Designing a minibinder for a Sphingomonas Mrr-like domain protein

The target is the restriction system protein Mrr-like N-terminal domain-containing protein from Sphingomonas.

Target sequence: MQNLFGVKPQPPMEQLWLDTLLQVLKPSAQRGIRRFTMADVQRLMAEPLDHVPHHVRAPGFAAATGWMTAKGFWLERADGSFVLTPAGVDALGVSGSDEEAASETPPSAPGS

Starting minibinder sequence: SNHPTDEEQLVLALFKYNFRVNMKKGDIKEKKKVIETLKAFLKEFRESGDASEKVIKELEKLLEKAEKAA

All structures and mutation effects here are inferred from computer predictions rather than measured.

1. Problem: Binder Y17 rests against target T20, V24, E47 and P48. Would you keep the Y17W variant or drop it? Solution: Either way; predicted binding hardly shifts, so the starting design stays. The larger ring also reaches target Q23, and binder T37 gains a hydrogen bond to target D19, but binder R20 loses its salt bridge to target E47. These changes may cancel out.

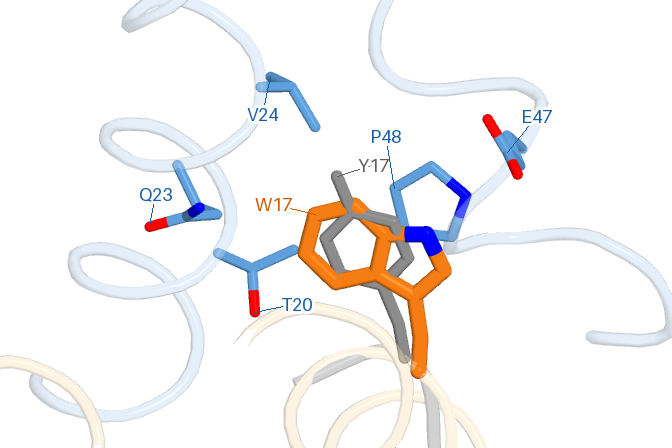
Y17W beside target T20, Q23, V24, E47 and P48, with the old side chain gray, the new one orange and target residues blue. In every panel, a dashed line is a polar contact in that particular model; a bond that most other predictions lack is treated as absent in the text.

2. Problem: Binder L14 sits against target L16, W17 and T20, while binder E44 grazes target L4. Are L14I and E44Q together likely to hurt the interaction? Solution: Yes, they are predicted to hurt it, and both are dropped. No reliable bound arrangement emerges. Isoleucine branches close to the backbone and may fit this helical site poorly, though neither mutation is tested alone.

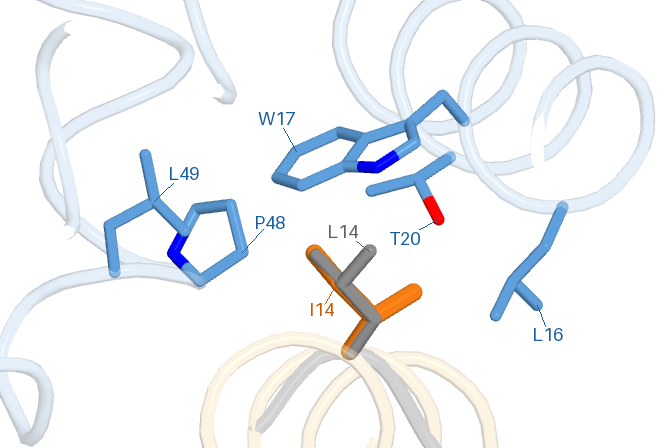
L14I with target L16, W17, T20, P48 and L49.

3. Problem: E44M replaces the second-helix glutamate that grazes target L4. How does it stack up against the best design so far? Solution: Roughly level in predicted binding, so it is not kept. Methionine settles against target F5, a plausible nonpolar pairing that appears to add little.

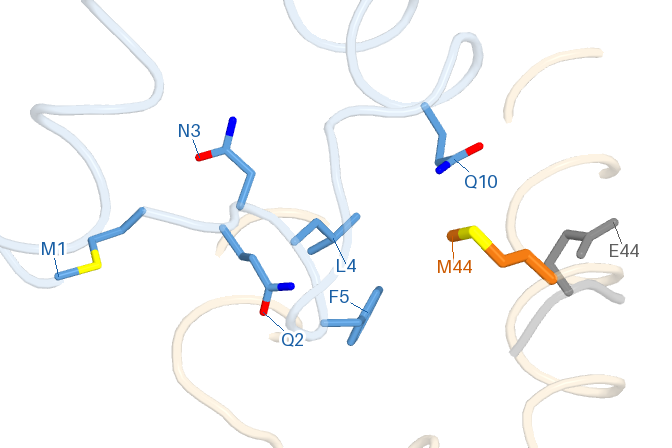
E44M near the target's N-terminal residues, including L4 and F5.

4. Problem: Binder D6 leans on target V56, and K25, in a binder loop, brushes target Q23. What happens if we go with D6T and K25L? Solution: Predicted binding gets weaker, and the pair is discarded. The binder cannot be placed with confidence, so contacts cannot explain the loss or assign it to either mutation.

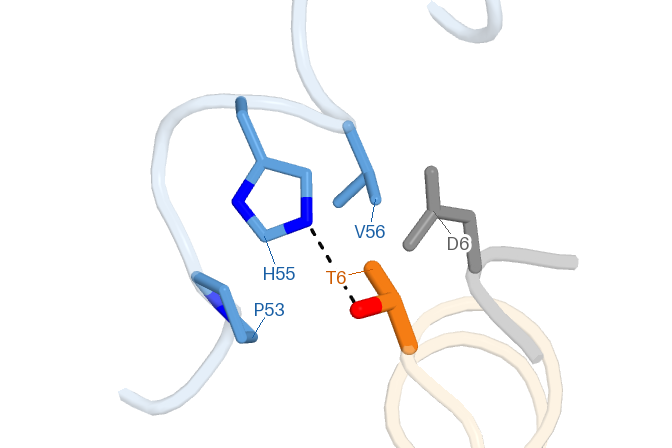
D6T with target P53, H55 and V56.

5. Problem: Binder V11 touches target M13, and binder K33 forms a salt bridge with target D19. Gain, loss or no change from V11A with K33R? Solution: Essentially no predicted change, and neither is kept. Alanine only skims target M13 and L16, while arginine lies against D19 and retains the salt bridge. Preserving the positive charge may help make the pair tolerable.

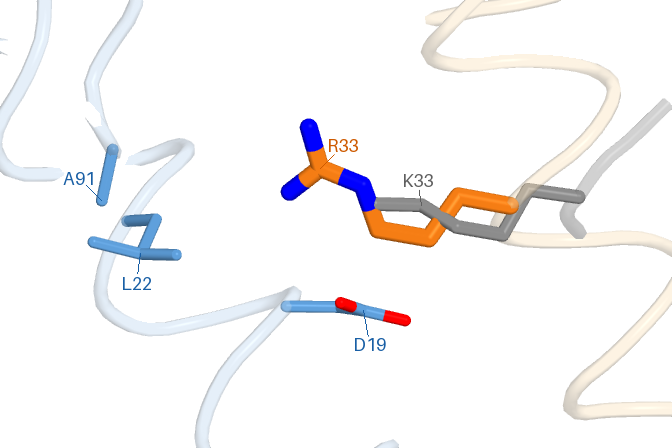
K33R with target D19, L22 and A91.

6. Problem: Binder R20 pairs with the negative charge of target E47, and binder V21 contacts target Q23. Would you keep R20K with V21I or drop them? Solution: Either way; computed binding is about the same, and the starting design stays. Lysine preserves the salt bridge, suggesting that either positive side chain can serve. Isoleucine, despite its extra carbon, only brushes Q23.

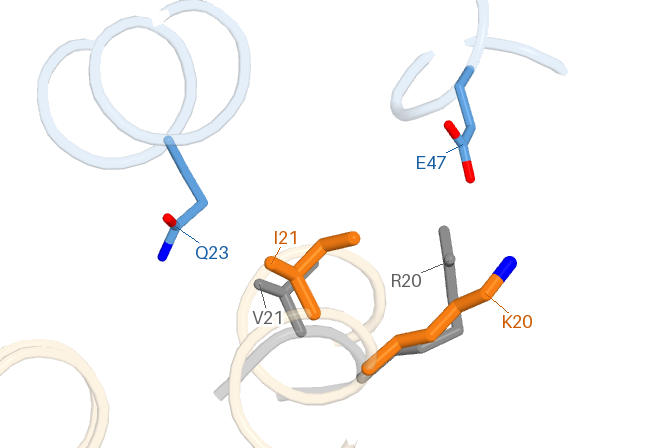
R20K and V21I with target Q23 and E47.

7. Problem: K33V removes the binder charge that pairs with target D19, and E44R reverses the charge that grazes target L4. Is this likely to hurt the interaction? Solution: No, it is predicted to stay about the same, and neither mutation is adopted. Valine meets target Q15, while arginine finds no lasting partner. The salt bridge from position 33 therefore seems replaceable.

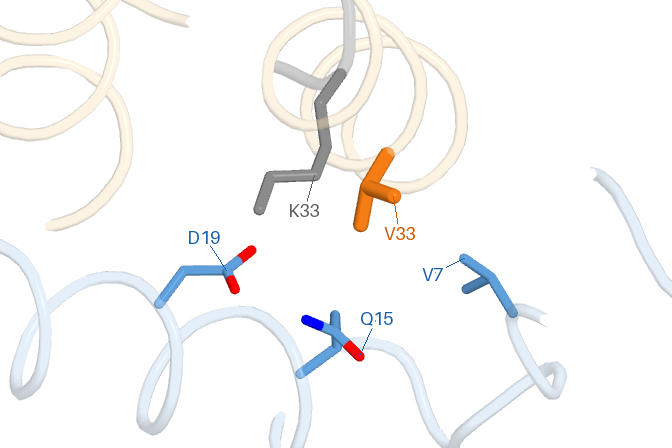
K33V with target V7, Q15 and D19.

8. Problem: Binder Q9 skims target V52 and P53, while binder L14 nestles against target L16, W17 and T20. How does Q9A with L14T compare with the best design so far? Solution: Far behind in predicted binding, so both are dropped. No dependable complex emerges. A shorter, more polar threonine may cover this largely nonpolar patch poorly, and it shares isoleucine's early branching, but Q9A could also contribute.

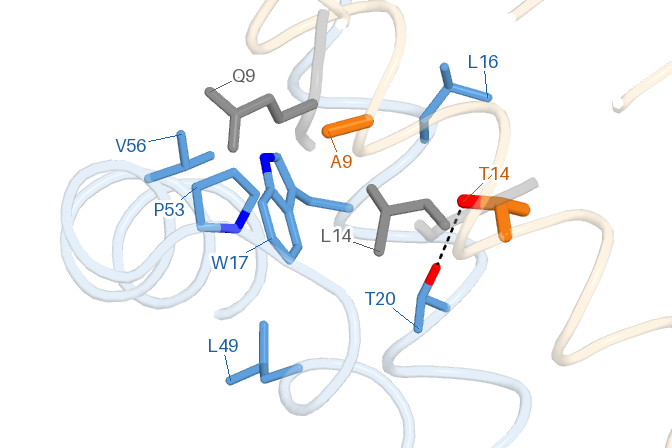
L14T and Q9A with target L16, W17, T20, L49, P53 and V56.

9. Problem: Binder D6 contacts target V56, and binder L10 contacts target M13, W17 and V56. What happens with D6F and L10E? Solution: Nothing much; predicted binding is roughly unchanged, and neither is kept. Phenylalanine has no stable contact, glutamate still lies against W17, and binder E44 picks up target P12. Glutamate's carbon stem may partly stand in for leucine.

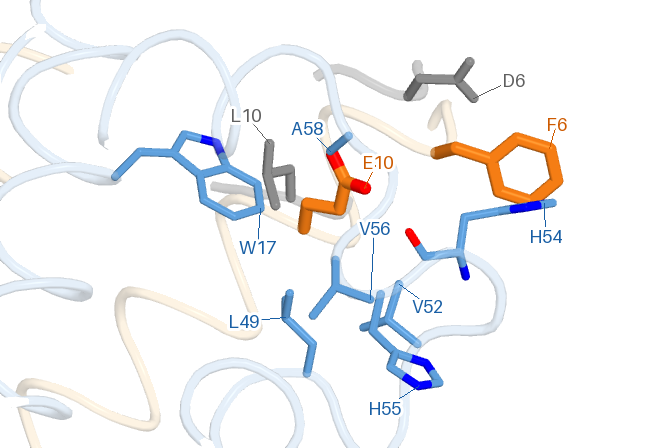
L10E and D6F with target residues including W17, L49, V52 and V56.

10. Problem: Binder E30, in the second helix, has no lasting contact with the target. Gain, loss or no change from E30D? Solution: A predicted gain, making this the best design so far. Aspartate forms a hydrogen bond with target Q23 and a salt bridge with target K26, while binder E44 comes against target P12. The charge is unchanged, so the shorter side chain probably positions it better.

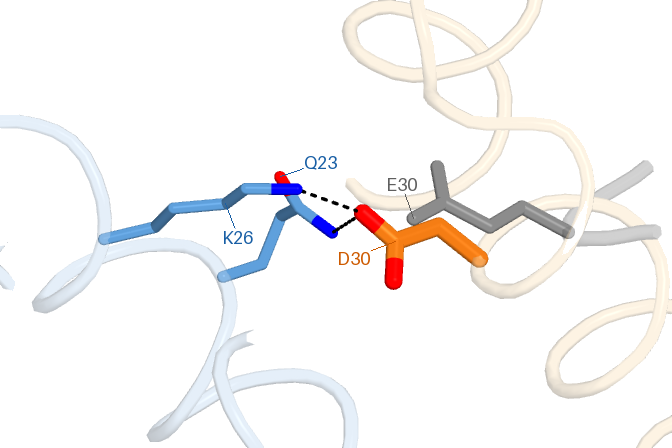
E30D with target Q23 and K26.

11. Problem: In the design carrying E30D, binder L14 contacts target L16, W17 and T20, and binder V21 contacts target Q23. Would you keep L14M with V21K or drop them? Solution: Keep them; predicted binding improves, and both go forward. Methionine covers the same patch, while lysine retains Q23 and adds a salt bridge to target E47. Binder L10 gains contact with target L49, and binder N18 with target D19. Binder D6 loses a hydrogen bond to target H55, and binder D30 its salt bridge to target K26. Methionine's flexibility, the new charge pair or both may outweigh those losses.

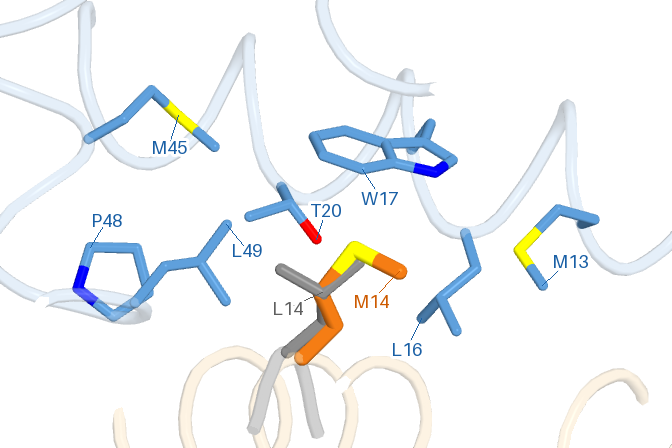
L14M among target residues including L16, W17, T20 and L49.

12. Problem: Binder T37 lies against target P12 and L16. Is T37V, which trades a hydroxyl for a methyl group, likely to hurt the interaction? Solution: No, modelled binding stays about the same, and threonine remains. Valine touches target Q15 and L16, suggesting that the hydroxyl contributes little here.

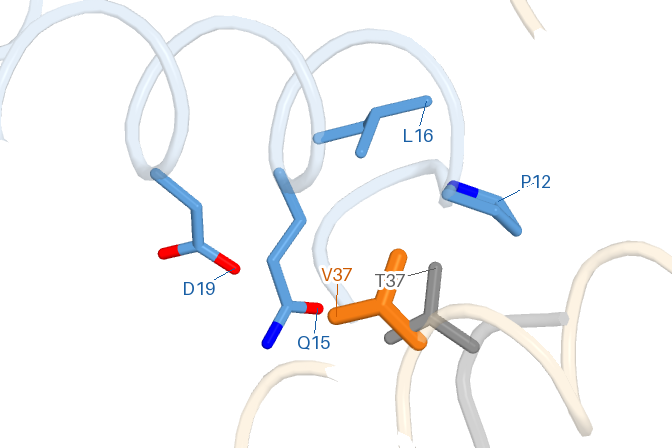
T37V with target P12, Q15, L16 and D19.

13. Problem: Binder V11 rests on target M13, and binder E44 now lacks a steady partner. How does V11I with E44D stack up against the best design so far? Solution: Roughly level in the prediction, so neither goes forward. Isoleucine still meets M13 and aspartate remains unengaged, so these conservative swaps seem to offer the target nothing new.

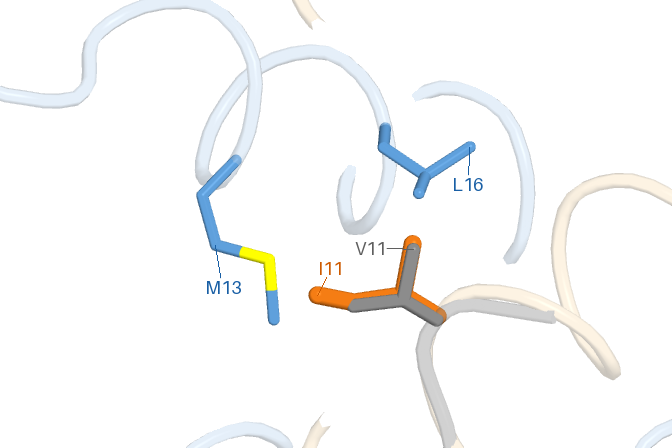
V11I with target M13 and L16.

14. Problem: Binder N18 touches target D19 and hydrogen-bonds to target T20, while binder N22 brushes target Q23. What happens if we go with N18Y and N22F? Solution: Predicted binding gets much weaker, and both are rejected. The binder's placement becomes uncertain. Two aromatic rings may crowd this polar stretch and disrupt the bond to T20, though their separate effects are unknown.

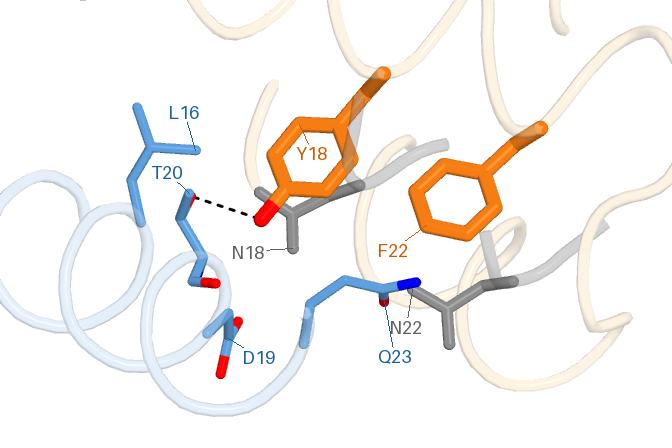
N18Y and N22F with target L16, D19, T20 and Q23.

15. Problem: Binder A13 lightly touches target P48, L49, H51 and V52, and binder Y17 spans target Q23, V24, E47 and P48. Gain, loss or no change from A13S with Y17S? Solution: A large predicted loss, so neither is kept. There is no trustworthy bound structure to inspect. Serine probably cannot replace the ring's broad surface, and two serines may also weaken the helix.

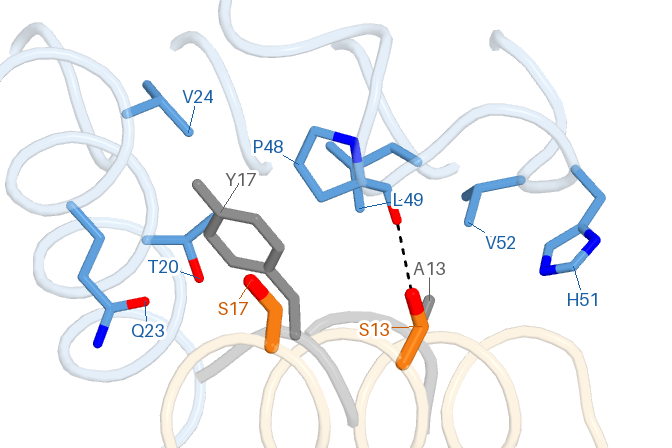
Y17S and A13S with target residues including V24, P48, L49 and V52.

16. Problem: Binder L10 now contacts target W17, L49, V52, V56 and R57, while binder N18 touches target D19 and bonds to target T20. Would you keep L10Q with N18S or drop them? Solution: Drop them; predicted binding suffers greatly. Glutamine hydrogen-bonds to W17 but packs against only W17 and V56, and serine bonds to target Q23 instead of T20. Binder K33 gains a salt bridge to D19, but binder K21 and A40 lose contact with target Q23 and P12, respectively. Since design 9 tolerates a polar residue at position 10, the lost T20 bond is a plausible cause, although the backgrounds differ.

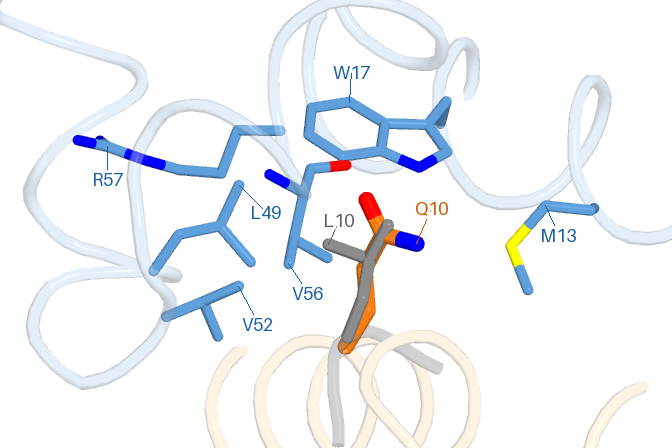
L10Q with target M13, W17, L49, V52, V56 and R57.

17. Problem: Binder Y17 covers target Q23, V24, E47 and P48, and binder N18 engages target D19 and T20. Are Y17F and N18F likely to hurt the interaction? Solution: Yes, weaker binding is predicted, and both are dropped. Binder F17 keeps the ring's contacts and adds T20. Binder F18 lies against D19 and T20, but its side chain cannot hydrogen-bond. This again suggests that asparagine matters, without isolating its effect.

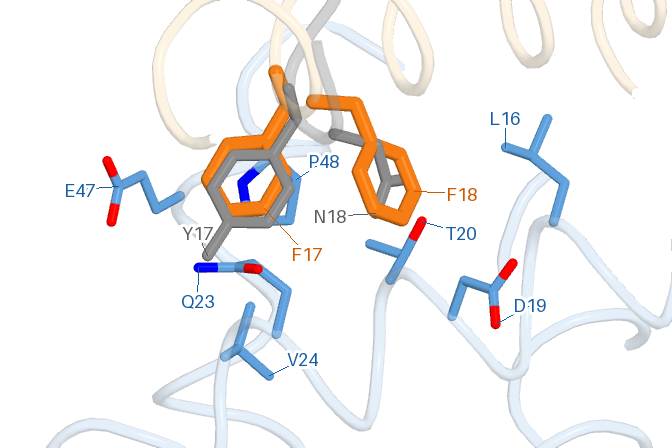
Y17F and N18F with target residues including D19, T20, V24 and P48.

18. Problem: Binder T37 contacts target P12 and L16, while binder E44 has no steady partner. How does T37R with E44M compare with the best design so far? Solution: Ahead in predicted binding, and both are kept. Arginine lies along target Q15, hydrogen-bonds to it and forms a salt bridge with target D19. Methionine covers P12, and binder K33 gains contact with D19. E44M alone changes little in design 3, which hints that arginine's reach and charge help, but methionine has a different partner here and may contribute.

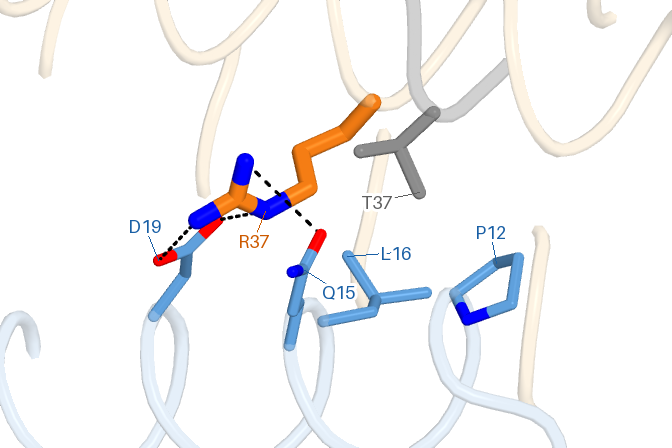
T37R with target P12, Q15, L16 and D19.

19. Problem: Binder Y17 now contacts target T20, Q23, V24, E47 and P48. What happens with Y17W in this background? Solution: Predicted binding gets weaker, so tyrosine stays. Tryptophan keeps the same partners, and binder D30 gains a hydrogen bond to Q23. However, binder R20 loses its salt bridge to E47, binder K21 its contact with Q23, and binder N22 its hydrogen bond to Q23. Unlike in design 1, the larger ring reaches no new partner, and it seems to have more neighboring interactions to disturb.

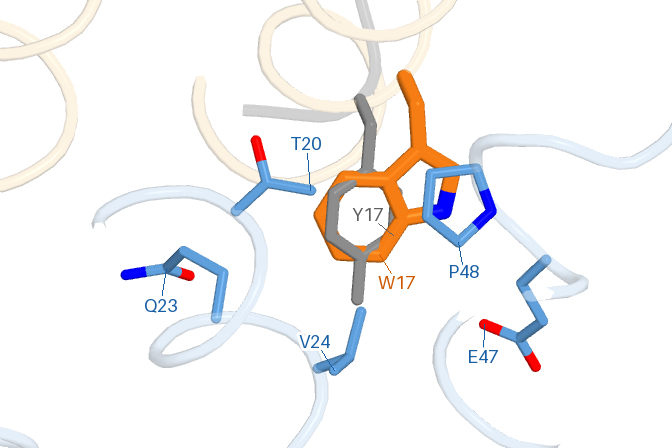
Y17W with target T20, Q23, V24, E47 and P48.

The best design overall is design 18, which carries L14M, V21K, E30D, T37R and E44M. It is predicted to bind far better than the starting design, with a confidently modelled interface.

Final sequence: SNHPTDEEQLVLAMFKYNFRKNMKKGDIKDKKKVIERLKAFLKMFRESGDASEKVIKELEKLLEKAEKAA

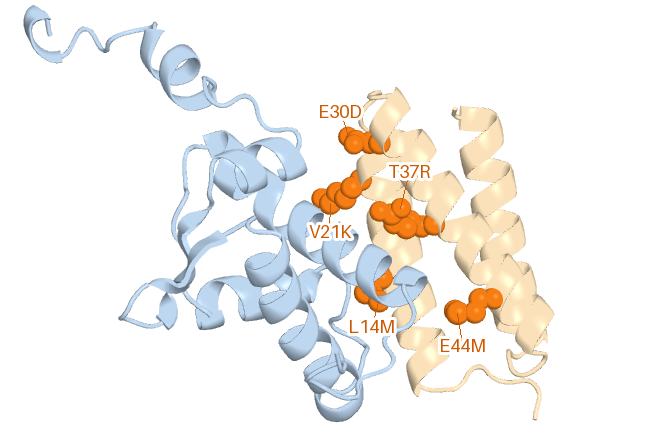
The final complex, with the target pale blue, the binder pale orange and side chains that differ from the start as orange spheres.

What does this target want from a binder? The predictions favor a nonpolar center. In the first helix, binder L10 meets target W17, L49, V52 and V56, while methionine or leucine at position 14 covers target L16, W17 and T20. Binder V11, F15 and F41 extend this surface over target M13 and L16, and binder A40, F41 and M44 cover target P12. Alongside, the predictions favor an aromatic ring at binder position 17, with tyrosine preferred to tryptophan in the final setting, and asparagine at 18 to hydrogen-bond with target T20.

Around that center, they favor complementary charges: positive side chains at binder positions 20 and 21 for target E47, aspartate at 30 for target K26, and arginine at 37 for target Q15 and D19. Binder positions 11, 33 and 44 appear more forgiving. The predictions argue against isoleucine or threonine at 14, serine at 17, and serine or an aromatic ring at 18, although each of those warnings comes from paired mutations.